User: This nanobody is designed against a STAS domain-containing protein from Sphingomonadaceae. How does it sit?

Target: MTTIKLPARCDRAAAEALFPEFVAAMGSGATEVDGSAVTQIGQSVLQLLVSARRSGNGATITRSDALTKAAEMTGLTGELFDGDKA

Starting binder: DVQLVESGGGLVQPGGSLRLSCAASGFTSSLEAMGWFRQAPGKEREFIGAIILFIDKAYYAISERGRFTISRDNSKNTLYLQMNSLRPEDTAVYYCAAMREFSLGYPRPSVYDYWGQGTLVTVSS

Expert: Its CDR2 and CDR3 loops cover a mostly helical surface. Numbering each chain sequentially, binder I52, I55, Y59, F102 and Y106 surround target F19, with binder F54 and L104 on neighboring patches. All structures and outcomes here are computed, with no measured affinities behind them.

User: What does I55L do to the binder?

Expert: I55, in CDR2, touches target A15, E16 and F19. The mutant scores far below the start. It has no reliable placement, so contacts cannot explain why.

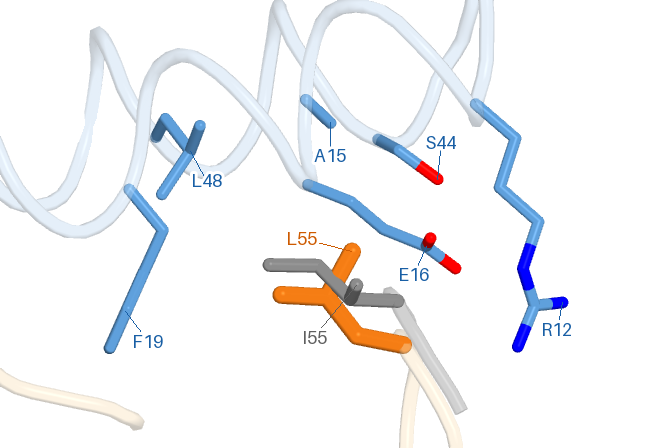
I55L near target R12, A15, E16 and F19, with the old side chain gray, the new orange and target residues blue. Here and below, any dashes link polar atoms that lie close in one sampled model; the text follows the consensus of the predictions, so the two can differ.

User: And E101L/G105L/P107M, in CDR3?

Expert: E101 forms a salt bridge with target R54, G105 grazes target M26, and P107 has no lasting contact. The combination is predicted to be helpful and becomes the running best. L101 lies against target R54 and L105 against target M26. Added nonpolar contact may outweigh losing the bridge and binder F102's hydrogen bond to target S51.

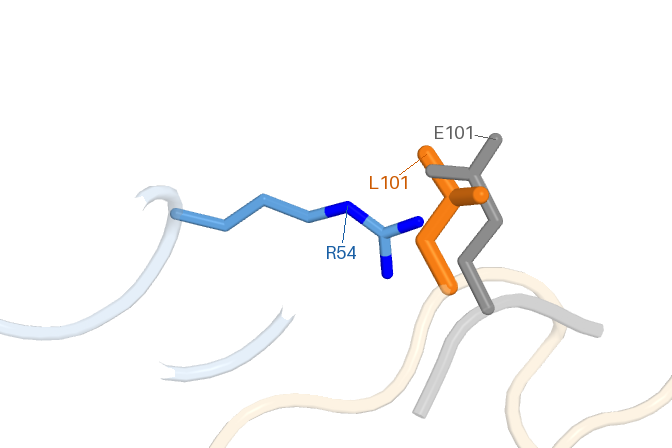
E101L beside target R54.

User: What about adding S103N?

Expert: S103 only brushes target S55. The mutant scores above the running best and replaces it. The longer asparagine rests against that serine and hydrogen-bonds to it, probably steadying CDR3, while binder L104 gains target F19.

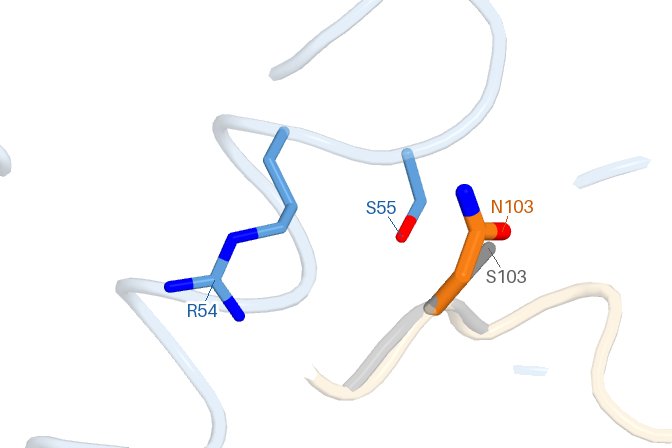
S103N beside target R54 and S55.

User: F54S/I55Y/N103Y?

Expert: F54 lies along target S44, Q47 and L48, I55 meets target F19, and N103 bonds to target S55. This is computed to be highly unfavorable. No dependable pose emerges; removing one CDR2 ring while inserting another may spoil the fit.

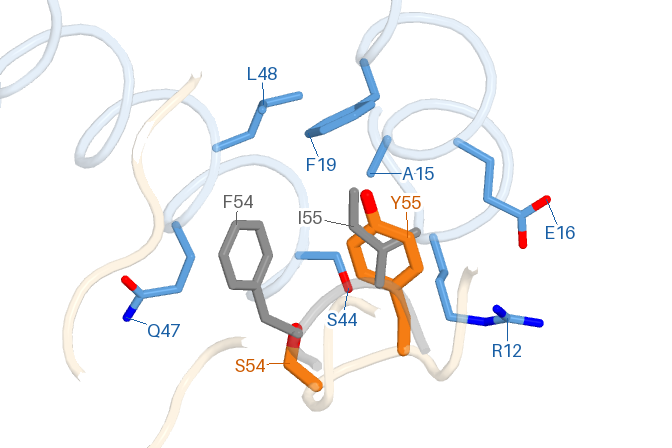
I55Y and F54S laid onto the earlier design's pose, near target F19, S44, Q47 and L48.

User: F54Q/I55L/L104Y?

Expert: Besides the same CDR2 pair, this changes L104, nestled among target F19, F22, M26, S51, A52 and S55. It is predicted to be very harmful. The placement is uncertain, but tyrosine may be too bulky there.

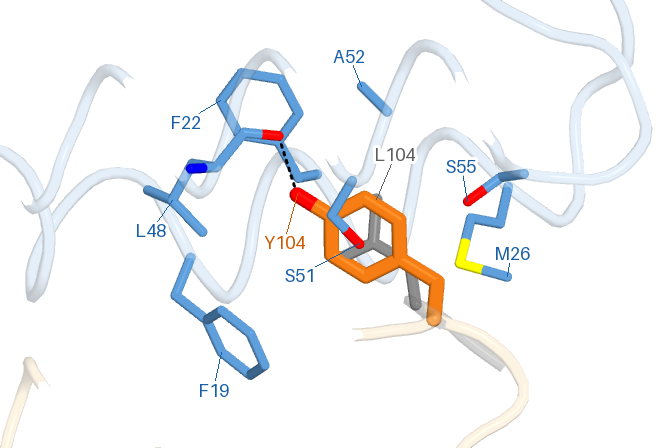
L104Y among target F19, F22, M26 and A52.

User: What about a smaller side chain there, in I55L/N103T/L104A?

Expert: L104 fills that hollow, N103 meets target S55, and I55 touches target A15, E16 and F19. The mutant scores far below the running best. T103 keeps the hydrogen bond, but A104 reaches only target V23 and M26, suggesting an underfilled hollow.

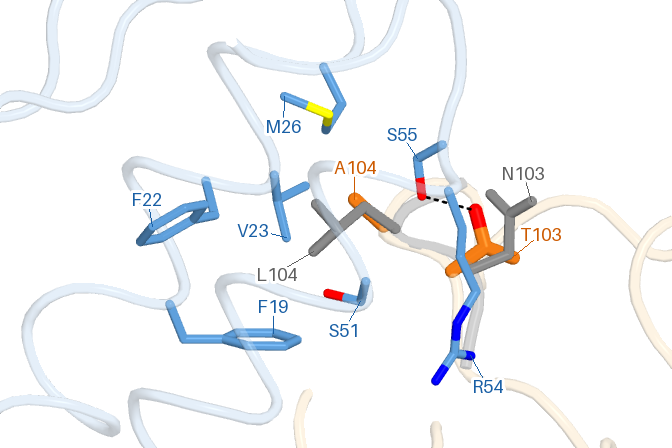
L104A and N103T near target F19, V23, M26 and S55.

User: And I55L alone, on the running best?

Expert: I55 still contacts target A15, E16 and F19. Here the mutation is predicted to be harmless, though it is not kept. L55 trades packing against target E16 for a backbone hydrogen bond to target R12. Perhaps the revised CDR3 lets this binder tolerate a swap that the start cannot.

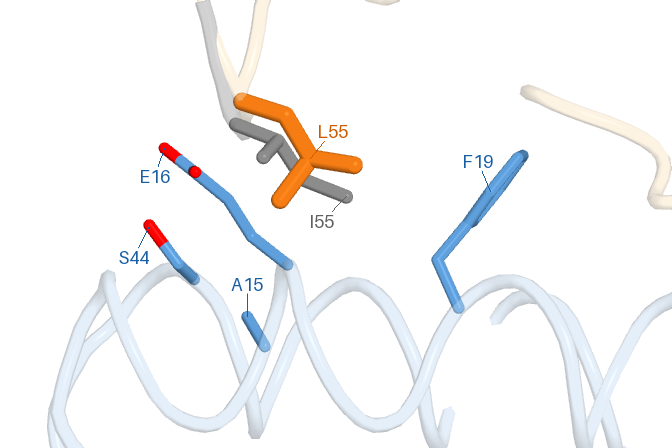
I55L beside target A15, E16, F19 and S44.

User: F102H?

Expert: F102 touches target F19 and makes a backbone hydrogen bond to target R54. Histidine is computed to be strongly unfavorable. It shifts to target Q47, V50 and S51, and binder E32 and L101 lose their hold on target R54. A smaller, polar ring probably suits target F19 poorly.

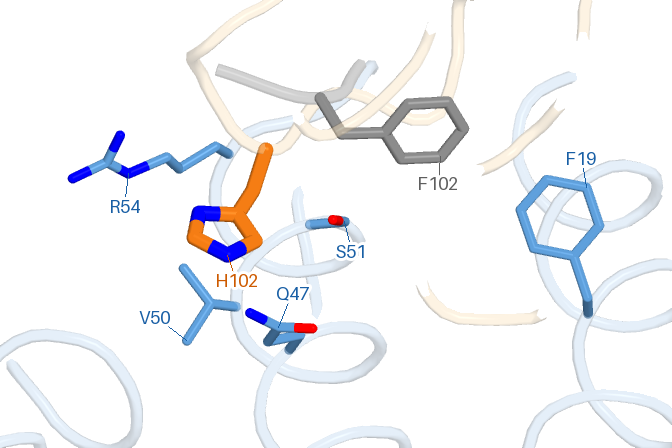
F102H near target F19, Q47, S51 and R54.

User: I52T/Y59H/Y106I?

Expert: All three touch target F19, and Y106 also meets target V23. The result scores far below the running best. T52 and H59 still reach target F19, but I106 does not. Thinner hydrophobic cover around that ring is a plausible cause.

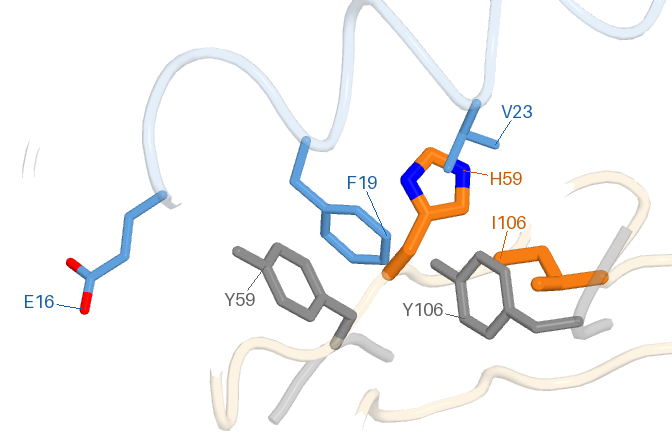
Y59H and Y106I near target E16, F19 and V23.

User: E32D/I55L/M107R?

Expert: E32, in CDR1, pairs with target R54, I55 sits by target F19, and M107 has no stable partner. The set is computed to be neutral and is not adopted. D32 merely skims target Q47 and R107 stays free, so the salt bridge seems dispensable here.

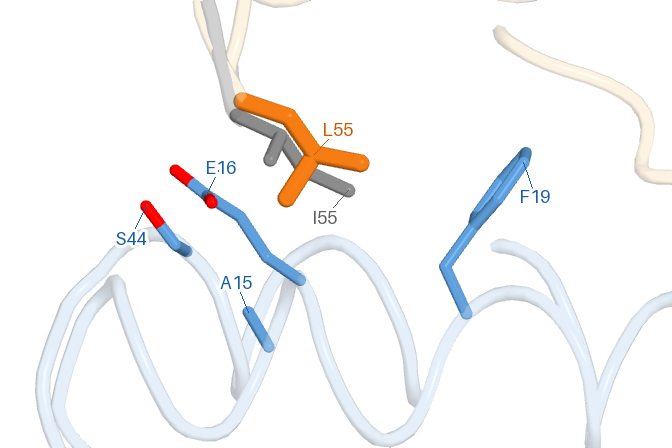
I55L with target A15, E16 and F19.

User: I55L/F102L/L105F?

Expert: I55 and F102 flank target F19, while L105 rests on target M26. This scores level with the running best, which stays. L102 moves to target S51, F105 adds target G56, and binder N103 releases target S55. The gains and losses may cancel.

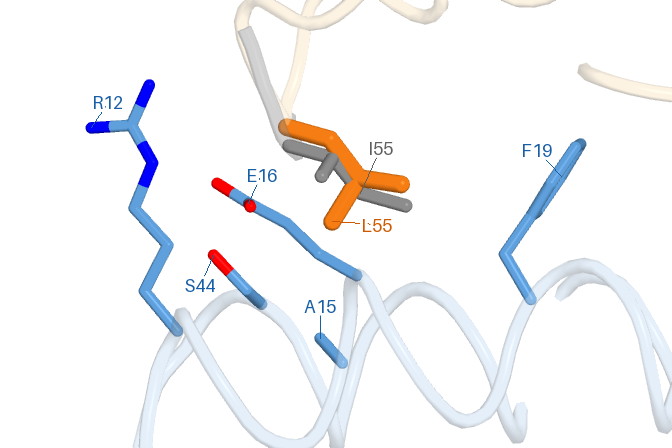
I55L near target R12, A15 and F19.

User: L53K/I55L/L101R?

Expert: L53 has no regular contact, I55 meets target A15, E16 and F19, and L101 leans on target R54. Together they are computed to be favorable, giving a new running best. L55 keeps those contacts and adds the backbone bond to target R12. K53 stays free and R101 lies against target R54 despite their like charges, so the contacts do not fully explain the gain.

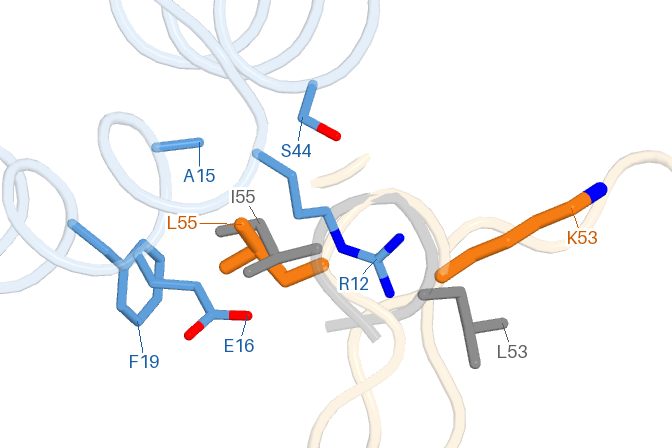
I55L and L53K with target R12, A15, E16 and F19.

User: From there, L55V/K57A/L105I?

Expert: L55 spans target A15, E16 and F19, K57 forms a salt bridge with target E16, and L105 touches target M26. These mutations are predicted to be very harmful. I105 holds its contact, but V55 keeps only target A15 and A57 loses the bridge, which points toward CDR2.

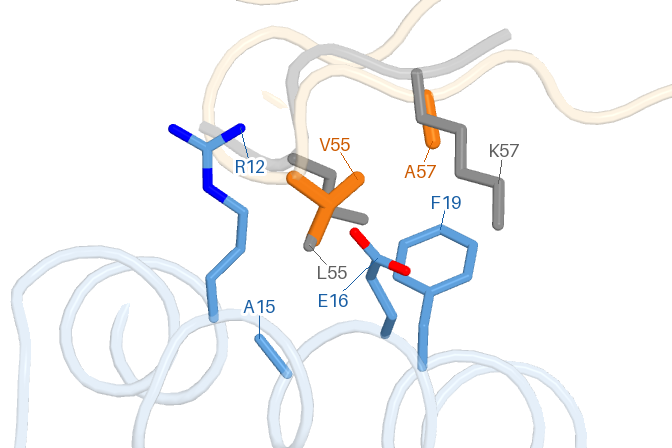
L55V and K57A near target A15, E16 and F19.

User: E32D/Y59F/L105P?

Expert: These residues meet target R54, F19 and M26, respectively. The mutant scores far below the running best. F59 keeps its contact, D32 disengages, and P105 hardly reaches the target. Proline may distort CDR3, since binder N103 and L104 also lose packing.

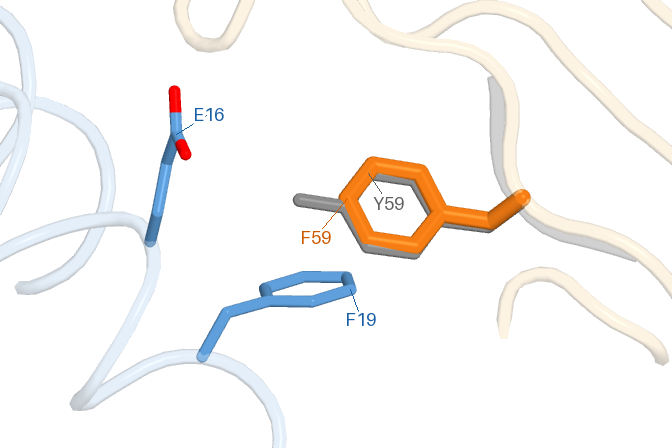
Y59F beside target E16 and F19.

User: L55N/F102N/L104V?

Expert: Each original side chain touches target F19. The change is computed to be strongly unfavorable. No trustworthy pose results, plausibly because so much hydrophobic surface disappears.

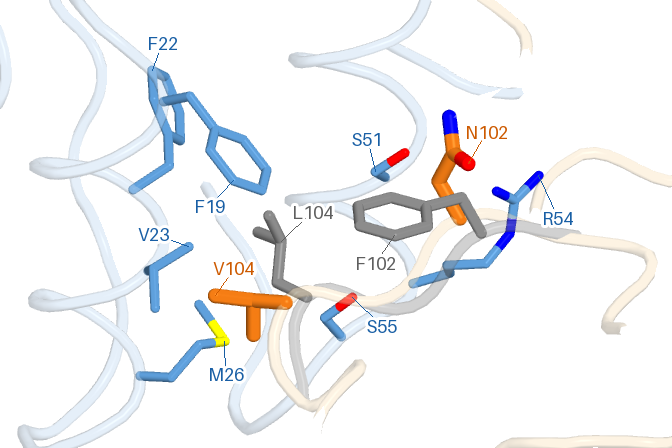
L104V and F102N laid onto the earlier design's pose, near target F19, M26 and R54.

User: L105I by itself?

Expert: L105 lies against target M26. Isoleucine is predicted to be harmless, but is not carried forward. It preserves that contact, further implicating the CDR2 mutations in L55V/K57A/L105I.

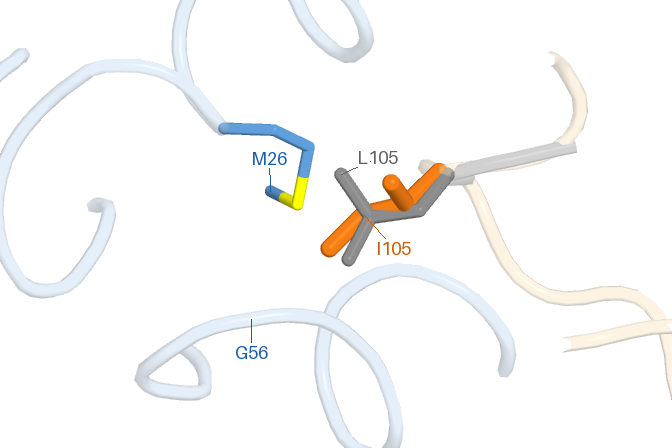
L105I beside target M26 and G56.

User: D56G/M99E/R101L?

Expert: D56 forms a salt bridge with target R12, M99 has no consistent contact, and R101 touches target R54. This scores below the running best. L101 still touches target R54, but binder E32 and F102 lose their bonds to it, and G56 only grazes target R12. Those polar losses may be responsible.

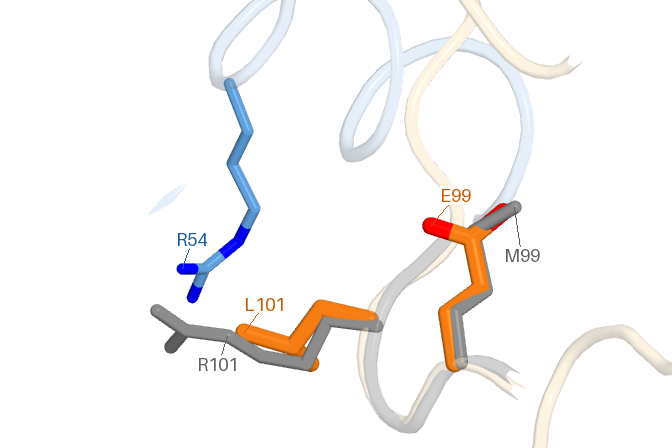
R101L and M99E with target R54.

User: F54Y/L55V/D56E?

Expert: F54 covers target S44, Q47 and L48, L55 covers target A15, E16 and F19, and D56 pairs with target R12. The trio is predicted to be very harmful. E56 retains the bridge, but Y54 packs against only target Q47 and V55 against only target E16, so looser packing is the likely cost.

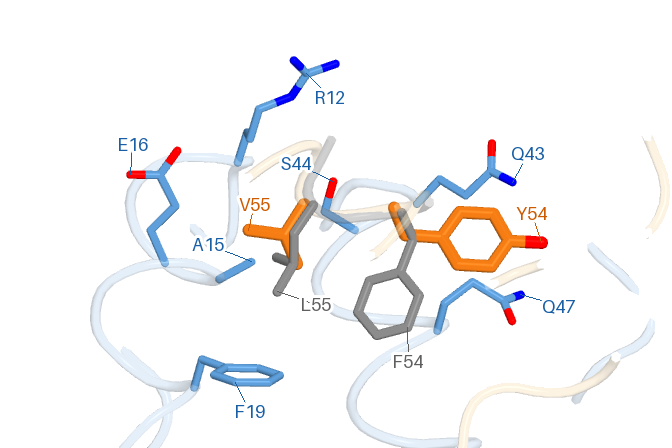
F54Y and L55V near target E16, F19, S44 and Q47.

User: K57N/Y59R/F102N?

Expert: K57 pairs with target E16, while Y59 and F102 border target F19. The mutant scores far below the running best. R59 still reaches target F19, but both asparagines make only glancing contact. Losing aromatic packing and a salt bridge together probably accounts for it.

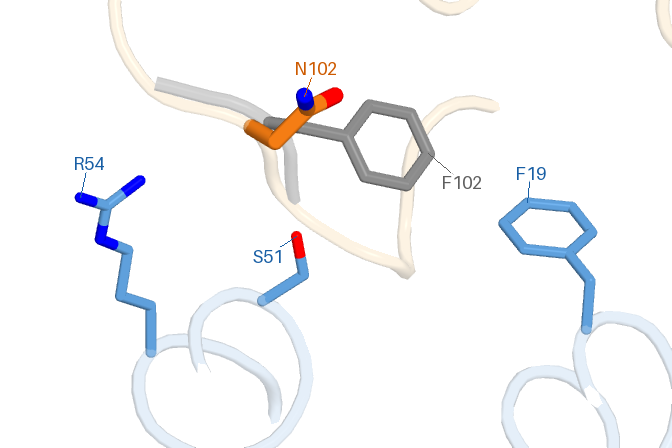
F102N near target F19, S51 and R54.

User: Which design ranks highest, and what does this target want?

Expert: The overall best carries L53K/I55L/E101R/S103N/G105L/P107M and scores far above the start, with a confidently predicted interface.

Final binder: DVQLVESGGGLVQPGGSLRLSCAASGFTSSLEAMGWFRQAPGKEREFIGAIIKFLDKAYYAISERGRFTISRDNSKNTLYLQMNSLRPEDTAVYYCAAMRRFNLLYMRPSVYDYWGQGTLVTVSS

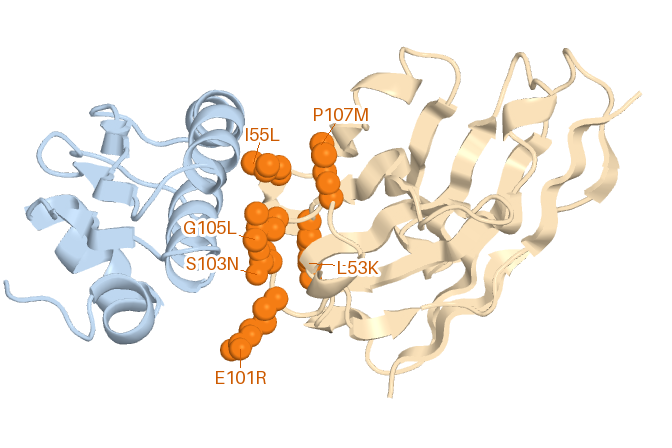
The whole final complex, target pale blue and binder pale orange, with side chains that differ from the start as orange spheres.

The predictions favor a hydrophobic collar around target F19, built from binder I52, L55, Y59, F102 and Y106. They favor leucine at binder 104, in the hollow by target F22 and A52, phenylalanine at 54 against target L48, and leucine or isoleucine at 105 against target M26. At the rim, they favor binder N103 bonding to target S55, and binder D56 and K57 opposite target R12 and E16, although those charges change only alongside other mutations. Binder 107 appears permissive.

They disfavor histidine at binder 102. On the less direct evidence of combined mutations, they also disfavor asparagine at 102, smaller or bulkier residues at 104, valine at 55, proline at 105, and more polar replacements at 54.